The target is homeodomain transcription factor HD2 from Metschnikowia, possibly a single domain of it: MTKPGRSVATDPGLYTYRDLLLATQLLHTLGLITPEQVKSSDRLDELAEEWFTHKSTLLSRRQNQFPLEIAPTGQQLLKLYENMLEDYVPCATTTDLANRFYFLRVGELESRIAEYKTEFHTLLESTD

The starting nanobody, numbered sequentially along its chain, is: EVQLVESGGGLVQTGGSLRLSCTASGSISSLVGMGWYRQVPGTQYELVAGIYDPSNIRYEDSVKGRFTISRDNAKNTLYLQMNSLKPEDTGMYYCAGNGRGGRNASWGQGTQVTVSS

Modelled complex:
Amino acid sequence: MTKPGRSVATDPGLYTYRDLLLATQLLHTLGLITPEQVKSSDRLDELAEEWFTHKSTLLSRRQNQFPLEIAPTGQQLLKLYENMLEDYVPCATTTDLANRFYFLRVGELESRIAEYKTEFHTLLESTD
Amino acid sequence: EVQLVESGGGLVQTGGSLRLSCTASGSISSLVGMGWYRQVPGTQYELVAGIYDPSNIRYEDSVKGRFTISRDNAKNTLYLQMNSLKPEDTGMYYCAGNGRGGRNASWGQGTQVTVSS
Repeated sequence: MTKPGRSVATDPGLYTYRDLLLATQLLHTLGLITPEQVKSSDRLDELAEEWFTHKSTLLSRRQNQFPLEIAPTGQQLLKLYENMLEDYVPCATTTDLANRFYFLRVGELESRIAEYKTEFHTLLESTD
Repeated sequence: EVQLVESGGGLVQTGGSLRLSCTASGSISSLVGMGWYRQVPGTQYELVAGIYDPSNIRYEDSVKGRFTISRDNAKNTLYLQMNSLKPEDTGMYYCAGNGRGGRNASWGQGTQVTVSS
């Protein structure tokens, strides 16, 4: 299989799990579950704009955690989706991707809590 | 980076069996998601069977009961046992895998399976 080059807009690795989760949740809400449904949809430009302007995405943009300054096109969103399927084996559907990103986000938050606990204990010891 | 290499494809009659192997260049234990995909020329890839850590296994409906996916970490190999083969199973079969968080995603070059009537 030949891997196409990726742009900033189409590389899943440049987005947070929170942002990828939202994108797949929005696709799911439109009933775009299979890759064929996503590819054949005429609503991807609309959905890309909704994703880009969503309050959750605006938070990521203000925190410099979102790679784009303008909304992606529907074609860029499609390519981003296809790249997610390629990177997150064996996800096969929008539902699979959303579930995967949900649990990755939970794990990310759990790791931060563990780090804060360790940092707090270190600070307490240094004030002895 | 893990390289994946498939083997075991070939020509077989309807009703026959094949066992595909996917051998990793590095430790397969670092791969939390693995799967077998197939493609008939002119179509998109479809997931045939997948394993996600720890032991979440899934199959495409059309192969359920006929195909079995398994992994052997000691041999660094992912398998696909294909029984009761049909002409519709003809295609190029790819092994794919990735680490946690999508890291080290890798796809093999494929092995051809042809089922004659």

All structures and effects on binding described here are computed, not measured.

The first mutant is p.Gly33Asn/p.Gly101Arg/p.Asn104Arg. In CDR1, Gly33 grazes target Val89 and Pro90; in CDR3, the Gly101 backbone hydrogen-bonds to target Tyr88, and Asn104 has no steady partner. The mutant is predicted to bind far worse than the start. No reliable complex emerges, perhaps because arginine disturbs a backbone shape that Gly101 allows.

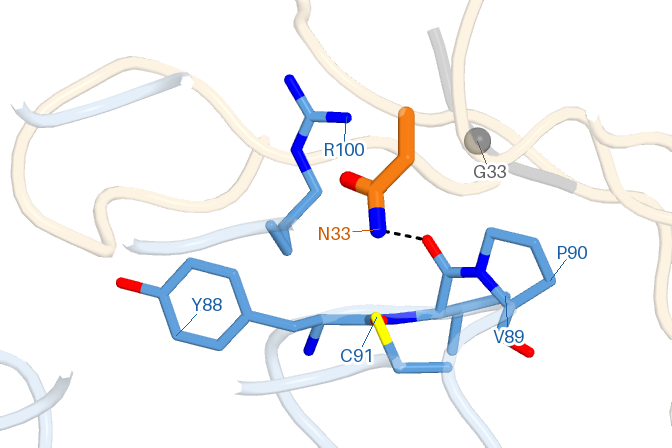
Close-up of p.Gly33Asn, old side chain gray and new orange, with target Tyr88, Val89, Pro90, Cys91 and Arg100 in blue. Dashes in these pictures mark polar contacts in a single prediction; a bond that most other predictions lack is treated as absent in the text.

In p.Met34Ile/p.Arg58His/p.Ser106Glu, CDR1 Met34 starts out brushing target Val89 and Pro90, CDR2 Arg58 forms a salt bridge with target Asp96, and CDR3 Ser106 lacks stable contacts. This mutant underperforms the incumbent in silico. Its placement is uncertain, but histidine, shorter and mostly neutral, probably cannot sustain the salt bridge.

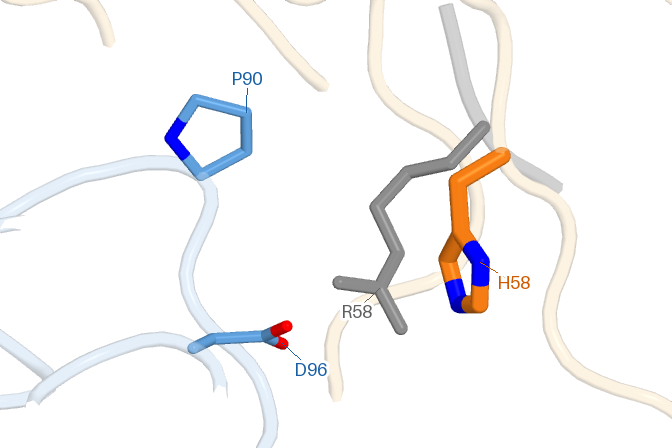
The p.Arg58His site beside target Pro90 and Asp96.

The CDR3 pair p.Asn98Tyr/p.Gly102Arg replaces an asparagine hydrogen-bonded to the target's Val89 backbone and a glycine skimming target Asp87 and Tyr88. By the model, it is much less likely to bind. Its contacts are unresolved; two large side chains may crowd a loop that lies close to the target.

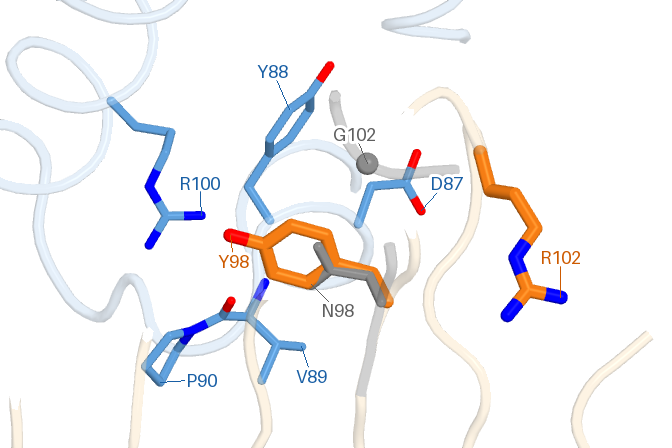
Mutations p.Asn98Tyr/p.Gly102Arg laid onto the incumbent's pose, with target Asp87 to Pro90 and Arg100.

Three glycines change in p.Gly35Arg/p.Gly50Ser/p.Gly101His. CDR1 Gly35 and CDR2 Gly50 lightly touch target Val89 and Pro90, respectively, while Gly101 bonds to target Tyr88. Predicted binding is far worse. There is no trustworthy pose, though these positions plausibly leave little room for side chains.

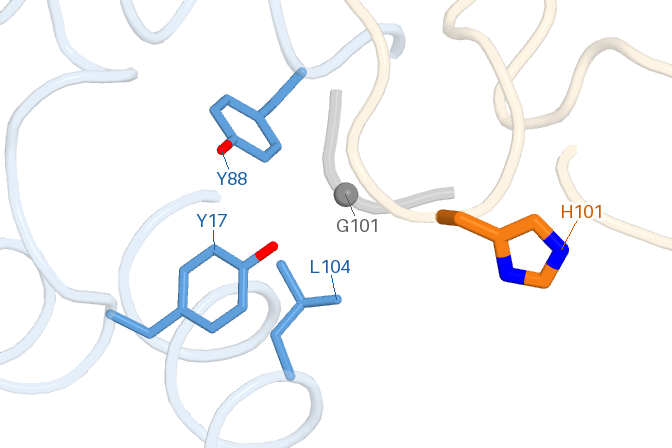
Mutation p.Gly101His on the incumbent's pose, near target Tyr17, Tyr88 and Leu104.

Mutant p.Gly33Asn/p.Tyr52Ser alters the lightly engaged Gly33 and CDR2 Tyr52, which rests against target Pro90 and Arg100. It underperforms heavily in silico. The model cannot place it confidently, and serine may be too small to cover the proline.

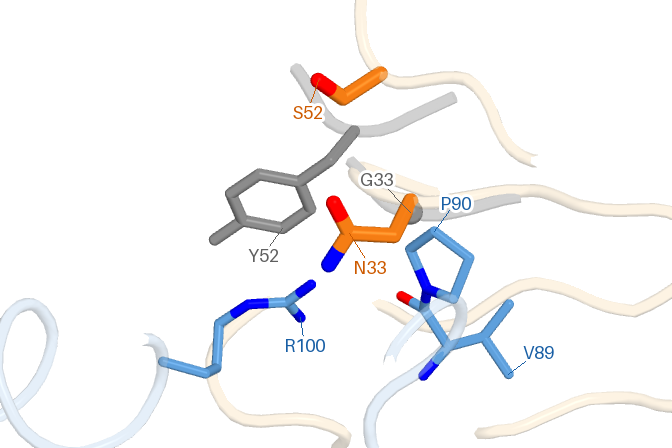
Mutations p.Gly33Asn/p.Tyr52Ser on the incumbent's pose, with target Val89, Pro90 and Arg100.

With p.Tyr52Arg/p.Ser106Arg, arginines replace that same tyrosine and the unengaged Ser106. Binding becomes much less likely, by the model. No dependable structure results, but a positive charge at binder position 52 could repel target Arg100.

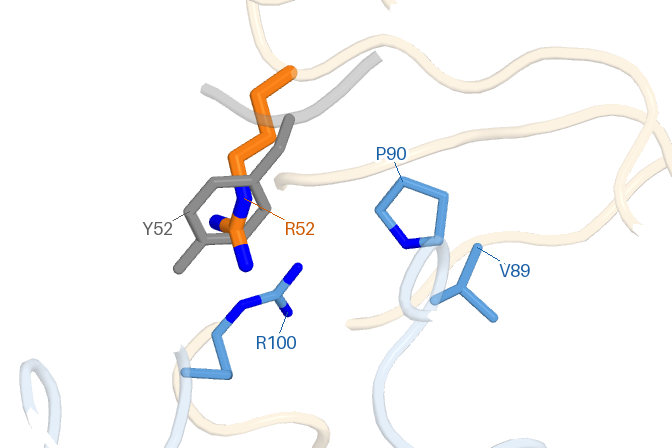
Mutation p.Tyr52Arg overlaid on the incumbent's pose, beside target Val89, Pro90 and Arg100.

Next, p.Gly35Ser/p.Ser106Gly changes the glycine grazing target Val89 and the serine without a partner. This mutant is predicted to bind far worse. Its binding mode is unclear: even serine may be too large at position 35, or the new glycine may loosen CDR3.

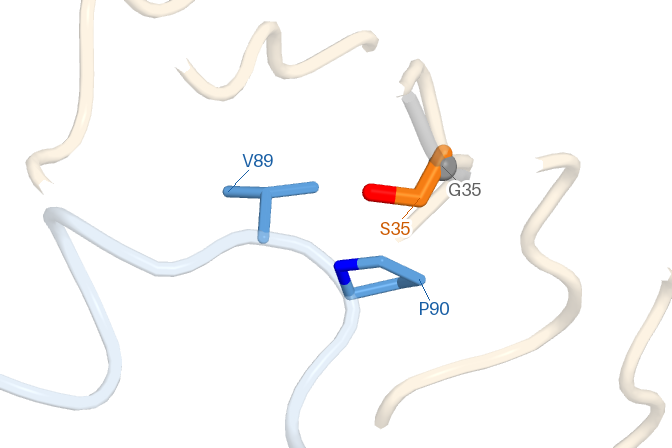
Mutation p.Gly35Ser on the incumbent's pose, with target Val89 and Pro90.

Mutant p.Gly33Asn/p.Ile57Leu/p.Gly99Ala revisits Gly33, beside target Val89 and Pro90, and changes CDR2 Ile57 and CDR3 Gly99, neither in steady contact. It outperforms the start in silico, and all three mutations carry forward into the new incumbent.

Asn33 only brushes target Val89, Pro90 and Arg100, while Leu57 and Ala99 remain unengaged. The clearer changes lie elsewhere. Binder Tyr52 gains a hydrogen bond to the target's Pro90 backbone but stops packing against Arg100. Binder Asn98 gains hydrogen bonds to target Arg100 and the Asp87 backbone, and binder Gly101 loses its bond to target Tyr88. Replacing two glycines may stiffen the loops in a useful shape, although no mutation can be credited alone. Asn33 also appears in two underperforming mutants, so its companions evidently matter.

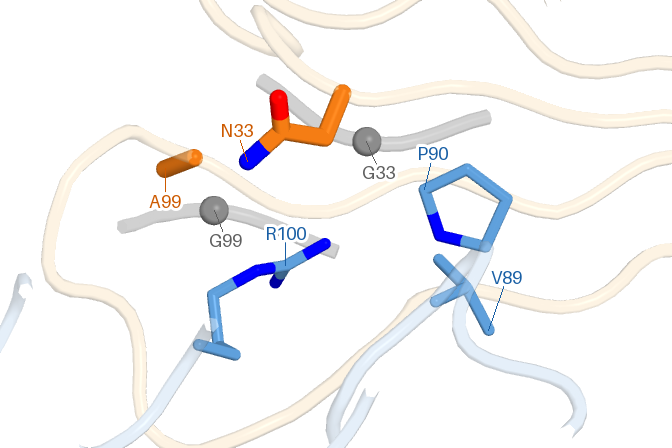
Mutations p.Gly33Asn/p.Gly99Ala with target Val89, Pro90 and Arg100.

In p.Asn33Ala/p.Asn104Arg/p.Ala105Val, the lightly engaged Asn33 changes along with two CDR3 residues. Asn104 now hydrogen-bonds to target Lys3, and Ala105 sits against target Asp87 and Val89, pairing backbones with Asp87. The mutant falls far behind the incumbent in silico. No clear pose is found; branched valine might obstruct the close backbone pairing.

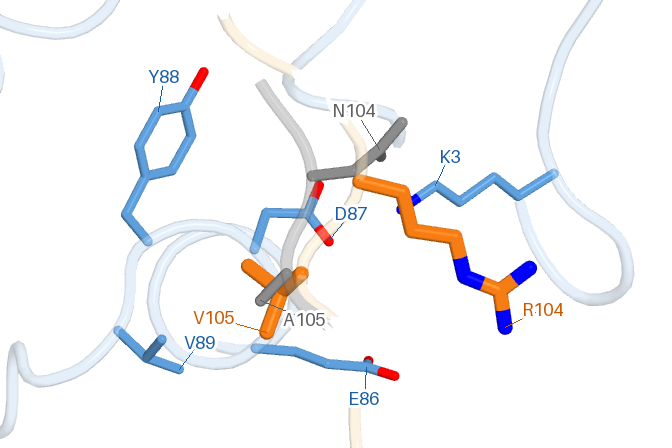
Mutations p.Asn104Arg/p.Ala105Val on the incumbent's pose, with target Lys3 and Glu86 to Val89.

Mutant p.Arg58Lys/p.Gly97Arg/p.Asn104Arg replaces the partners of target Asp96 and Lys3, plus CDR3 Gly97, which skims target Val89. It is far less likely to bind, by the model. Its contacts cannot be assigned. Lysine preserves the charge at position 58, so bulk at 97 seems the likelier problem, though lysine's different geometry could also matter.

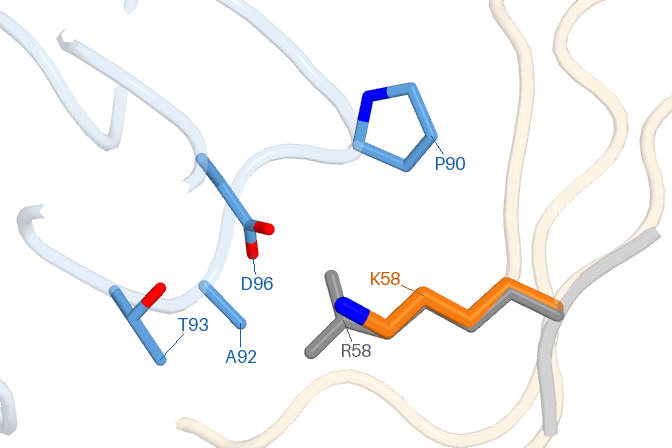
Mutation p.Arg58Lys on the incumbent's pose, near target Pro90, Ala92, Thr93 and Asp96.

Adjacent CDR3 residues change in p.Arg103His/p.Asn104Asp. Arg103 hydrogen-bonds to the target's Pro12 and Tyr15 backbones and both bonds to and lies against its Tyr17; Asn104 bonds to target Lys3. The prediction is much worse binding. With no reliable pose, the reasons are tentative: histidine lacks arginine's reach, and aspartate may be repelled by target Asp87.

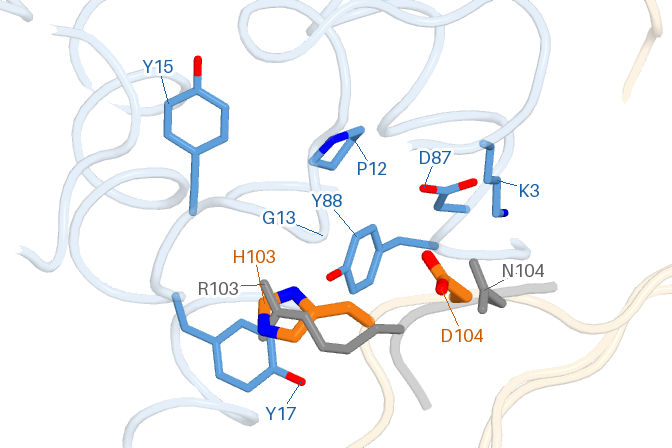
Mutations p.Arg103His/p.Asn104Asp among target Lys3, Pro12, Tyr15, Tyr17 and Asp87.

Mutant p.Asn33Gln/p.Gly97Ile/p.Asn104Asp enlarges two residues that graze target Val89 and makes the partner of target Lys3 acidic. It underperforms by a wide margin in silico. The complex is poorly defined, but crowding at position 97 and an unwelcome negative charge at 104 would each fit earlier results.

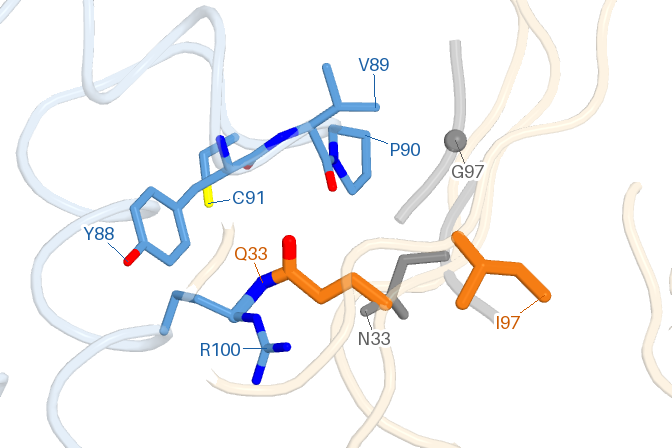
Mutations p.Asn33Gln/p.Gly97Ile with target Tyr88 to Cys91 and Arg100.

In p.Ile51Tyr/p.Tyr52Glu/p.Asn98Arg, the outgoing CDR2 residues both meet target Pro90, Ile51 faintly and Tyr52 through packing and a hydrogen bond. Asn98 bonds to target Arg100 and the Asp87 and Val89 backbones, and packs against Tyr88 and Val89. Binding is predicted to be far worse. No convincing arrangement appears; glutamate probably covers proline poorly, and arginine may overfill the asparagine's site while repelling target Arg100.

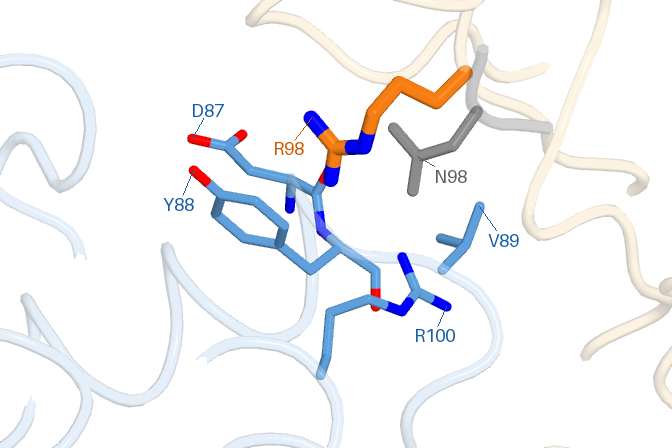
Mutation p.Asn98Arg on the incumbent's pose, with target Asp87, Tyr88, Val89 and Arg100.

Mutant p.Tyr52Met/p.Asn104Arg replaces the tyrosine on target Pro90 and the asparagine bonded to target Lys3. It is predicted to bind better and becomes the incumbent, with both mutations retained.

Met52 still packs against target Pro90, suggesting that a nonpolar surface suffices without an aromatic ring. Arg104 forms a salt bridge with target Asp11 and lies against Lys3 and Asp87, though close to the like charge of target Arg6. Binder Asn98 loses its packing on target Tyr88 and Val89 and its bond to the Val89 backbone. The salt bridge may outweigh these costs, but neither mutation is tested alone, and Arg104 also occurs in three mutants that underperform badly.

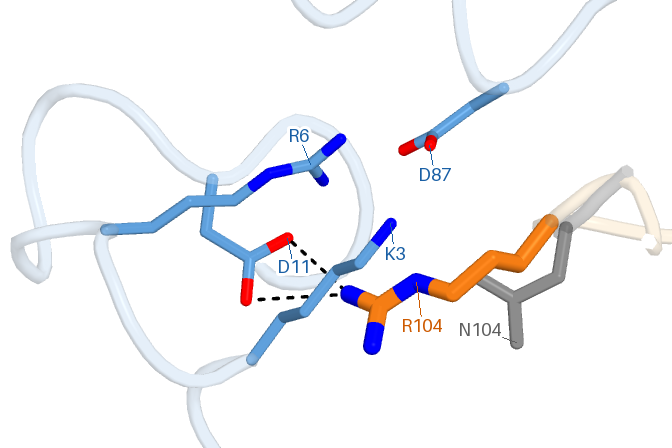
Mutation p.Asn104Arg with target Lys3, Arg6, Asp11 and Asp87.

Mutant p.Met52Val/p.Arg58Phe/p.Gly97Ser changes the methionine on target Pro90, the arginine paired with target Asp96 and the glycine skimming target Val89. The model finds it much less likely to bind. Its pose is uncertain, but phenylalanine cannot form the salt bridge, valine may fall short of the proline, and serine may crowd the interface.

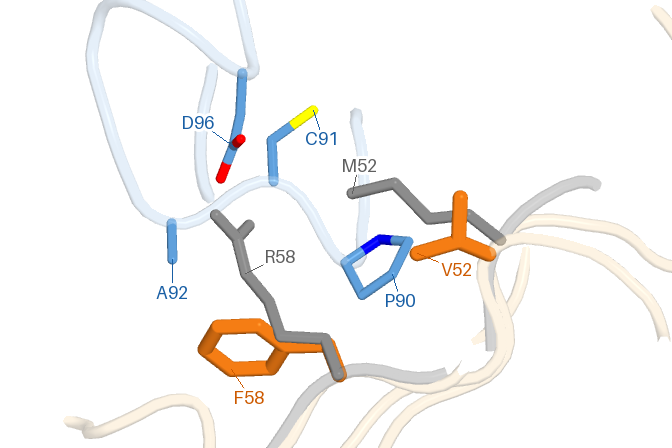
Mutations p.Met52Val/p.Arg58Phe on the incumbent's pose, with target Pro90, Cys91, Ala92 and Asp96.

The best design overall, p.Gly33Asn/p.Tyr52Met/p.Ile57Leu/p.Gly99Ala/p.Asn104Arg, has a confidently modelled interface and is predicted to bind far better than the start: EVQLVESGGGLVQTGGSLRLSCTASGSISSLVNMGWYRQVPGTQYELVAGIMDPSNLRYEDSVKGRFTISRDNAKNTLYLQMNSLKPEDTGMYYCAGNARGGRRASWGQGTQVTVSS

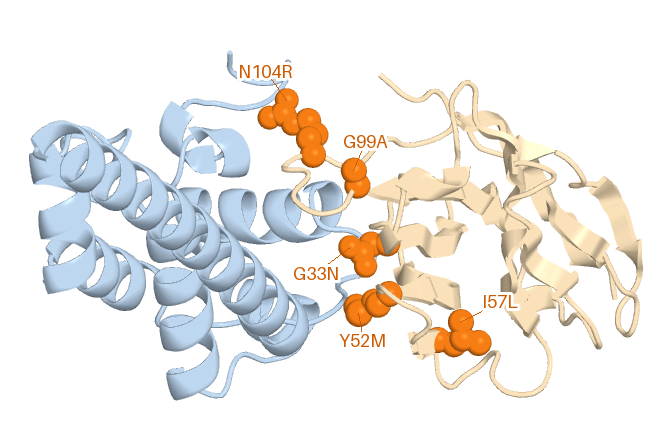
The whole final complex, target pale blue and binder pale orange, with side chains that differ from the start as orange spheres.

The predictions favor a binder that covers the target's Val89–Ala92 loop with mostly nonpolar side chains. Binder Tyr37, Ala96, Ala105 and Trp107 meet target Val89, while binder Leu47, Met52 and Asn33 meet target Pro90. Around this core, they favor long, basic side chains: binder Arg58 for target Asp96, Arg104 for target Asp11, and Arg103 for target Tyr15 and Tyr17. The compact binder residues Asn98 and Ala105 hydrogen-bond to the target's Asp87 backbone, and framework Gln44 bonds to target Glu82.

The warnings are tentative because every mutant combines mutations. The predictions argue against enlarging binder Gly35, Gly97, Asn98, Gly101 or Ala105, replacing Arg58 or Arg103, placing a small or charged residue at 52, or making 104 acidic.